The target was the acyl carrier protein of Lactococcus lactis subsp. cremoris.

Target sequence: MAVFEKVQDIIVDELGKEKEEVTLETSFEELDADSLDLFQIINDIEDEFDVEVDTEADMKTVADLVKYVENNK

Starting antibody Fv, with heavy (H:) and light (L:) chains each numbered sequentially: VH: QITLKESGPTLVKPTQTLTLTCTVSGFSLTEYGVHWIRQPPGKALEWLGVITEKGRTYYNAAFMSRLTITKDNSKNQVVLTMNNMDPVDTATYYCARVEGLDLSFAYWGQGTLVTVSS VL: DIQMTQSPSSLSASVGDRVTITCKASQDILSFLAWYQQKPGKAPKLLIYDATSRATGVPDRFSGSGYGTDFTFTISSLQPEDIATYFCQQFNITSFTFGQGTKLEIK

Predicted starting complex, target first:
Amino acid sequence: MAVFEKVQDIIVDELGKEKEEVTLETSFEELDADSLDLFQIINDIEDEFDVEVDTEADMKTVADLVKYVENNK
Amino acid sequence: QITLKESGPTLVKPTQTLTLTCTVSGFSLTEYGVHWIRQPPGKALEWLGVITEKGRTYYNAAFMSRLTITKDNSKNQVVLTMNNMDPVDTATYYCARVEGLDLSFAYWGQGTLVTVSS
Amino acid sequence: DIQMTQSPSSLSASVGDRVTITCKASQDILSFLAWYQQKPGKAPKLLIYDATSRATGVPDRFSGSGYGTDFTFTISSLQPEDIATYFCQQFNITSFTFGQGTKLEIK
């Protein structure tokens, strides 16, 4: 399964959104995600992909997160 | 300069409701959530809950039945309400803020000791 | 709930000594662990976040290491002002759990 599709599934599950709402261009602000939502998504990403996510990384969109995972897995 | 300051009563009788106010400065409550944490004398810190920048609340399951956190963004105030206080709830109460995605508490208020006794 | 077990519960060391404190998590917490210093009557001060990163303004003699369940906090050369209790903390969305603390004294 491609990284985007797994990340999309995680976001859909954590935020209770529809898959159509979550694209590469979608921002976490548009999804009405707060800082704790983002942490839970990051925790699930680290668990799924065995990556360590840098908390200093500036990630605003789904694409930012996908790119980070692809560069660090 | 980021600051948080707790205010409220220092003595509460058993069964009464505790109300504490955290007044913040140097950041907006629309940008960061505020956590409440307490420390019974000589014991470990206990996380109570948080109100996030979007106004969502999350509570420690051990306290959720009697705990309410609210805020007023325009007044820079976050309010902790804890019902049915008991002598075991005697503790120093802190409000705190995280720095970023790491969810570690970078900024703490000075704390206020609340004693619950007859 | 995730339990954090610190050891030792107290420690006595001399100025200049290397001090090591450990925390064990009851389950895998990846790198989501912080270390705090607390002096009597004061709020905790964040020293280490994300298991290994020093907070702003924290001297390099303080360091952290570990991943998963076993974490270590080190003071490379103990200074007189380092007398305090040190706590670890894990976090997830609804669970922030602290270790019981290690009281550090200078002998």

All structures and binding outcomes here were computed predictions, not measurements.

## Variant 1: L:F32Y and L:I93G

In CDR-L1, L:F32 lay against target F39, N43 and E46, while L:I93 in CDR-L3 touched target L36 and Q40. With L:F32Y and L:I93G in place, predicted binding was about the same as for the starting design, which remained the incumbent.

The tyrosine hydrogen-bonded to target E46 and reached T55, but the glycine only grazed target Q40, and L:S31 lost its hydrogen bond to target E52. The gains and losses may have been small or may have cancelled.

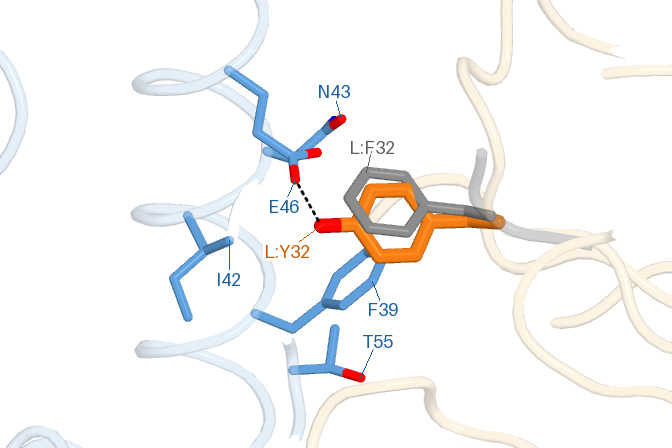
L:F32Y beside target F39, N43, E46 and T55, with the old side chain gray, the new one orange and target residues blue. In every panel, a dashed line is a polar contact in that particular model; the text goes by what most predictions agree on, which may be fewer bonds.

## Variant 2: H:R56Y and H:L101V

H:R56 in CDR-H2 formed salt bridges with target D32, D34 and D37, and H:L101 in CDR-H3 rested on target I42 and T55. The prediction for H:R56Y with H:L101V was that binding went down.

The variant could not be placed reliably on the target. Tyrosine cannot supply a positive charge to an aspartate cluster, and valine has less reach than leucine, so either edit could have contributed.

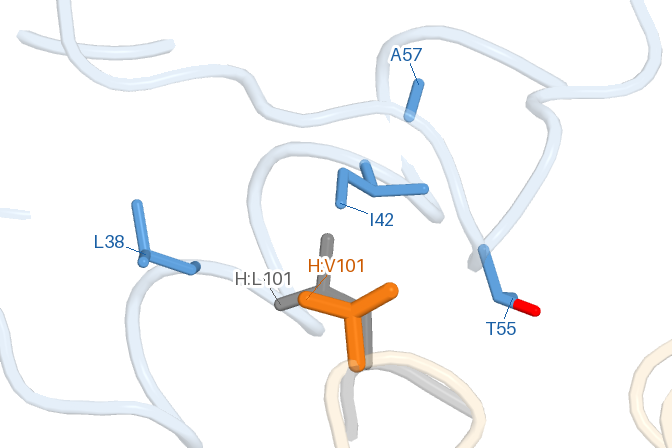
H:L101V laid onto the incumbent's pose, near target L38, I42, T55 and A57.

## Variant 3: H:K54M and H:L103I

H:K54 in CDR-H2 paired with target E29 and D32, and H:L103 in CDR-H3 covered target L36 and F39. Under H:K54M and H:L103I, modelled affinity held steady, and neither edit was kept.

Methionine gave up the salt bridges but stayed against target D32 and D34. Isoleucine preserved the leucine's contacts, and L:F91 gained one with target L36. The lysine's charge may have been dispensable, or the added packing may have compensated.

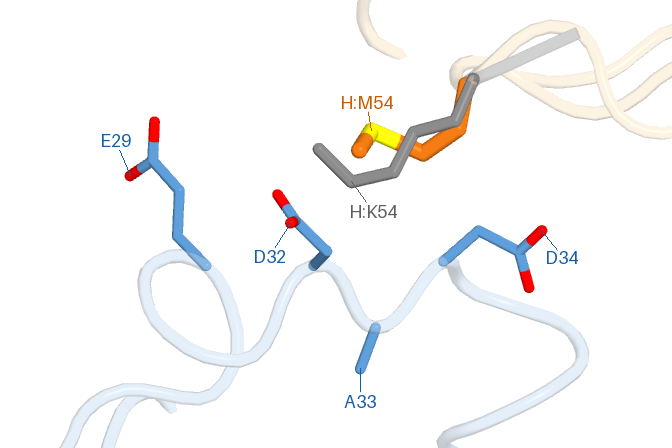
H:K54M beside target E29, D32, A33 and D34.

## Variant 4: H:E53K and L:I93R

H:E53 in CDR-H2 hydrogen-bonded to the side chain and backbone of target S35, and L:I93 touched target L36 and Q40. With H:E53K and L:I93R present, the binder's hold was predicted to loosen.

No dependable model of the complex emerged. Lysine's side chain cannot accept hydrogen bonds as glutamate's does, though the bulky arginine could also have been responsible. Even against this acidic target, extra positive charge was no guarantee of a gain.

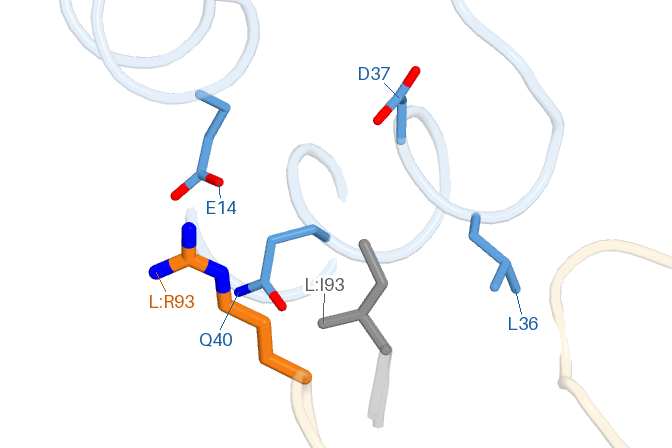
L:I93R laid onto the incumbent's pose, near target E14, L36, D37 and Q40.

## Variant 5: L:S31K

L:S31 in CDR-L1 made a hydrogen bond to target E52. With L:S31K in place, predicted binding was stronger, and this variant became the incumbent.

The lysine lay along target E46 and E52, formed a salt bridge with E46 and hydrogen-bonded to the backbone of V53. Its length and charge probably let it engage an acidic patch that serine could only partly reach.

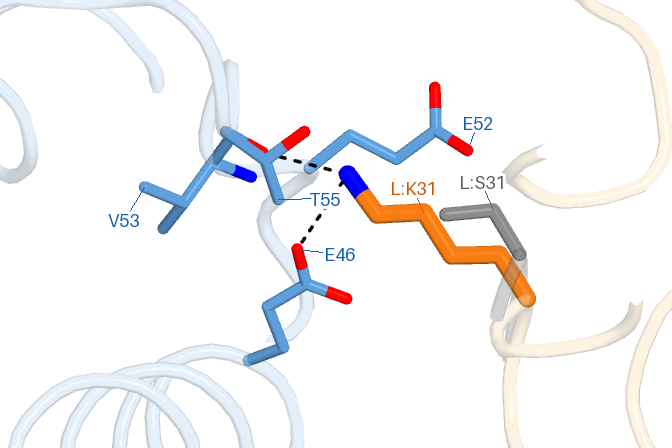
L:S31K among target E46, E52, V53 and T55.

## Variant 6: L:F32T

The ring of L:F32 still sat against target F39, N43 and E46. For L:F32T, the computed call was that binding fell.

Threonine retained only target F39. Elsewhere, H:L101 lost contact with target L38 and I42, and L:K31 lost its salt bridge to target E46. The large ring therefore seemed both to cover the target helix and to keep other binder residues seated.

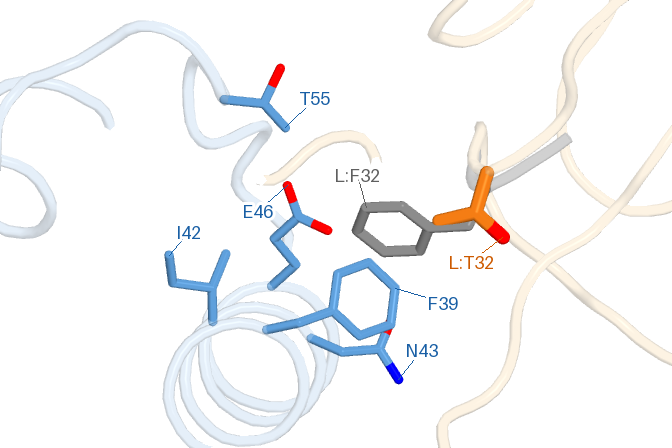
L:F32T facing target F39, I42, N43, E46 and T55.

## Variant 7: H:L101D and L:L30N

In the incumbent, H:L101 nestled among target S35, L38, I42 and T55, while L:L30 in CDR-L1 skimmed target N43, E46 and D47. Under H:L101D and L:L30N, predicted affinity dropped sharply.

The binding geometry was uncertain. Burying a carboxylate in a largely hydrophobic patch on an acidic protein is a plausible cause, although the asparagine's effect was not separated from it.

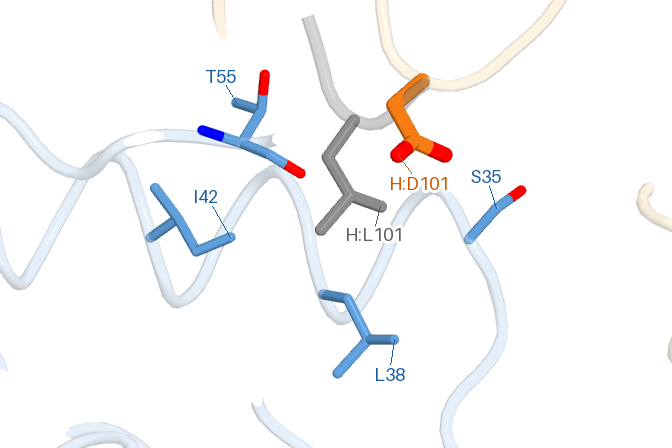
H:L101D beside target S35, L38, I42 and T55.

## Variant 8: H:T52K and L:L30N

H:T52 in CDR-H2 hydrogen-bonded to target D34 and fitted against L36, whereas L:L30 had only its glancing contacts. Once H:T52K and L:L30N were present, the modelled hold on the target loosened greatly.

Again, no trustworthy pose was found. A long lysine may not fit where threonine made a close polar contact, despite the nearby acids. However, this variant shared L:L30N with the previous one, so that edit could have contributed to both losses.

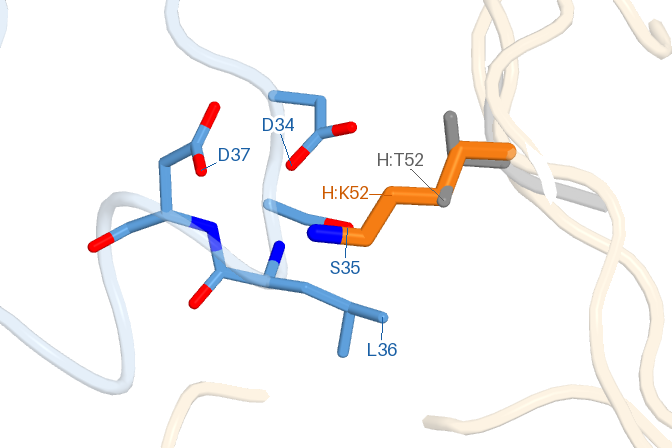
H:T52K laid onto the incumbent's pose, near target D34, S35, L36 and D37.

## Variant 9: L:I93G

By this point, L:I93 leaned only on target Q40. With L:I93G in place, expected binding was about the same as for the incumbent, which was retained.

Glycine scarcely reached target Q40, and contacts from H:T52 to target L36 and from L:K31 to target E52 lapsed. The isoleucine apparently contributed little, which suggests that L:F32Y had also been roughly neutral in variant 1.

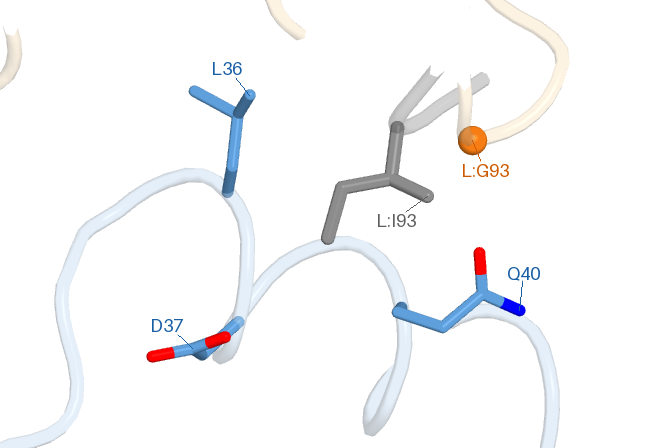
L:I93G near target L36, D37 and Q40.

## Variant 10: L:F91M

L:F91 in CDR-L3 touched target F39. The prediction for L:F91M was that binding stayed flat, so the phenylalanine was kept.

Methionine met the same target ring. This position seemed to need hydrophobic bulk more than aromatic character.

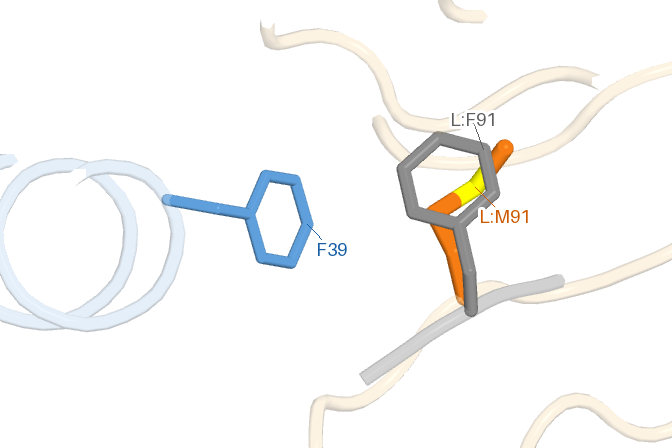
L:F91M next to target F39.

## Variant 11: H:L101V and L:Y49R

H:L101 contacted target S35, L38, I42 and T55, and the framework residue L:Y49 hydrogen-bonded to target E56. Under H:L101V and L:Y49R, computed affinity went down.

The arginine formed a salt bridge with target E56 and a hydrogen bond to T55, but the valine no longer reached target S35 or L38. Lost packing may have outweighed the new polar contacts, which carry a cost in displaced water. That reading fits variant 2, though H:L101V was never tested alone.

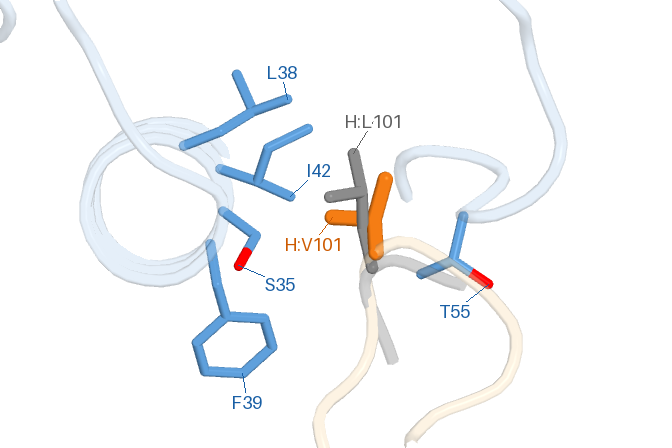
H:L101V among target S35, L38, F39, I42 and T55.

## Variant 12: H:K54E and L:F32Y

H:K54 made salt bridges to target E29 and D32, and L:F32 met target F39, N43 and E46. With H:K54E and L:F32Y present, the binder's grip was predicted to slacken.

The modelled complex was too uncertain to interpret. Since the tyrosine had been tolerated earlier, the likelier cause was repulsion between H:E54 and the target's acids. Removing a charge, as in variant 3, can cost much less than reversing it.

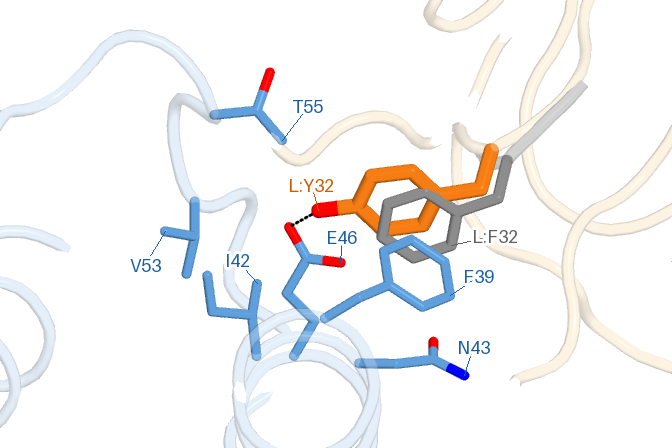
L:F32Y near target F39, I42, N43, E46, V53 and T55.

## Variant 13: H:D102E and L:F32L

H:D102 in CDR-H3 touched target T55, and L:F32 spanned target F39, N43 and E46. With H:D102E and L:F32L in place, modelled binding was weaker than for the incumbent.

The glutamate only brushed target F39 and T55, and the leucine missed target E46. H:L101 also lost target I42, and L:D50 lost a hydrogen bond to target T55. As in variant 6, removing the ring may have unsettled the interface, though the longer acid could have played a part.

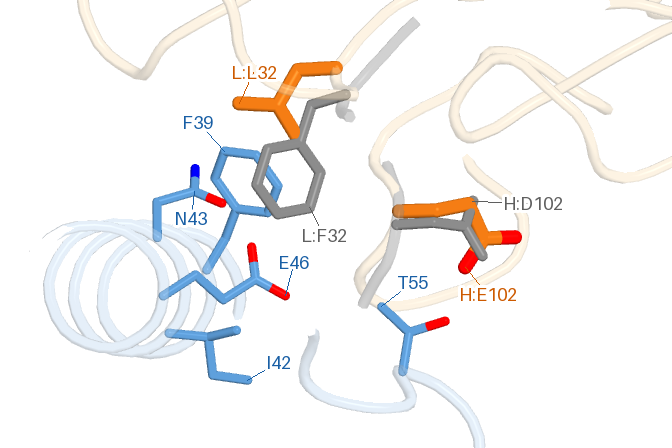
L:F32L and H:D102E with target F39, I42, N43, E46 and T55.

## Variant 14: H:L103M and L:L30K

H:L103 lay over target L36 and F39, while L:L30 hardly engaged target N43, E46 and D47. The computed call for H:L103M with L:L30K was that binding rose, and both edits joined L:S31K in the incumbent.

L:K30 formed salt bridges with target E46 and D47 and hydrogen bonds with N43. The methionine kept the leucine's contacts and added target S35. Meanwhile, L:K31 gave up its bridge to target E46, and H:L101 lost target I42. Matching a lysine to the helix's acids looked like the main gain, but neither edit was isolated.

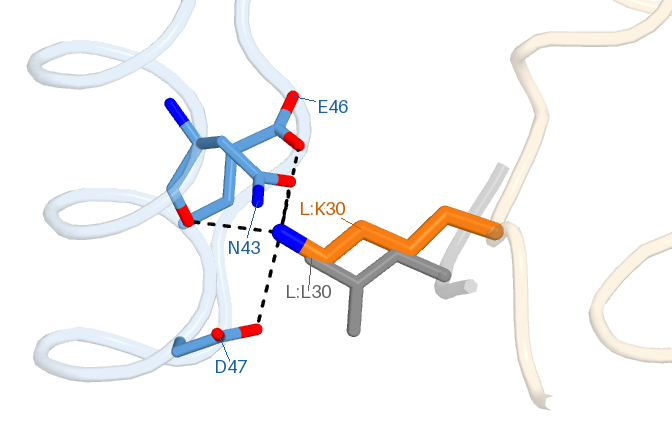
L:L30K beside target N43, E46 and D47.

## Variant 15: H:D102I and L:F32Y

In the new incumbent, H:D102 just grazed target T55, and L:F32 rested only on target F39. Under H:D102I and L:F32Y, predicted affinity went up, and both edits were carried forward.

The isoleucine lay against target E56. The tyrosine touched target F39, E46 and T55 and hydrogen-bonded to E46, while H:L101 gained target F39. Removing an acid near target E56 may have eased repulsion. The tyrosine had brought no evident gain before, so any benefit from it probably depended on its new surroundings.

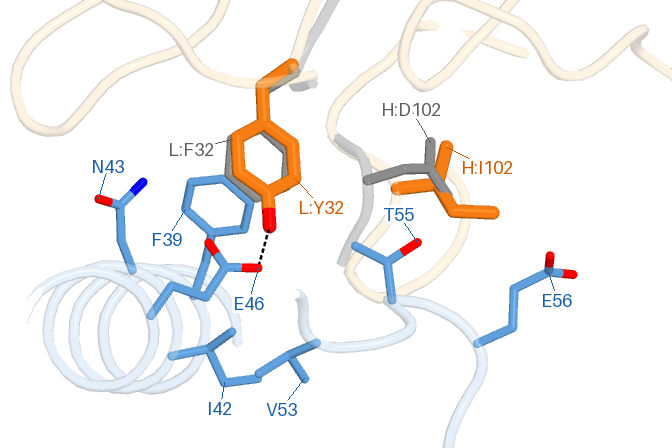
L:F32Y and H:D102I near target F39, E46, T55 and E56.

## Variant 16: H:Y58R and L:I93N

H:Y58 in CDR-H2 touched target L36, and L:I93 touched target Q40. With H:Y58R and L:I93N present, the binder's hold was predicted to tighten, and the variant became the incumbent.

The asparagine contacted target F39, Q40 and N43, and its amide may have suited those partly polar neighbours. The arginine simply kept target L36, so its contacts explained no gain, although longer-range attraction to the acidic target was possible. The credit could not be divided between the edits.

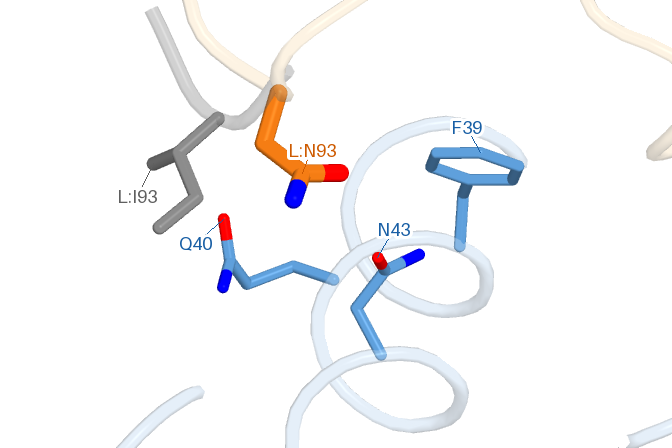
L:I93N beside target F39, Q40 and N43.

## The final design

Variant 16 was the best overall, with far stronger predicted binding than the start. It carried H:Y58R, H:D102I, H:L103M, L:L30K, L:S31K, L:F32Y and L:I93N.

Final sequence: VH: QITLKESGPTLVKPTQTLTLTCTVSGFSLTEYGVHWIRQPPGKALEWLGVITEKGRTRYNAAFMSRLTITKDNSKNQVVLTMNNMDPVDTATYYCARVEGLIMSFAYWGQGTLVTVSS VL: DIQMTQSPSSLSASVGDRVTITCKASQDIKKYLAWYQQKPGKAPKLLIYDATSRATGVPDRFSGSGYGTDFTFTISSLQPEDIATYFCQQFNNTSFTFGQGTKLEIK

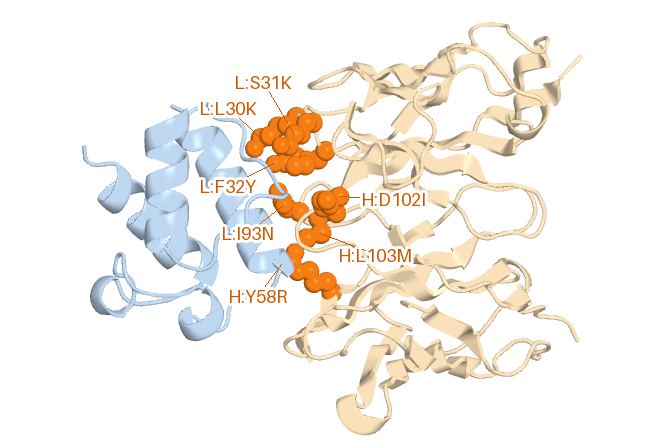
The whole final complex, with the target pale blue, the binder pale orange and side chains that differ from the start as orange spheres.

## What the target wanted

The predictions favored a hydrophobic centre flanked by well-placed positive charges. At the centre, H:L101, H:M103, L:F91 and L:Y32 covered the patch formed by target L36, L38 and F39. Leucine was preferred at H:101 and an aromatic ring at L:32, whereas H:103 and L:91 tolerated other hydrophobic side chains.

On one flank, H:K54 and H:R56 met target E29, D32, D34 and D37, supported by hydrogen bonds from H:T52 to target D34 and from H:E53 to target S35. On the other, lysines at L:30 and L:31 paired with target E46, D47 and E52. The best model also had a nonpolar residue at H:102, arginine at H:58 and a small amide at L:93.

The predictions disfavored losing the ring at L:32. Paired edits also argued, less directly, against shortening or charging H:L101, placing an acid at H:54, removing the charge of H:R56, or putting lysine at H:52 or H:53. Added positive charge was favored where it could reach a target acid without displacing a well-fitted hydrogen-bond network or hydrophobic contact.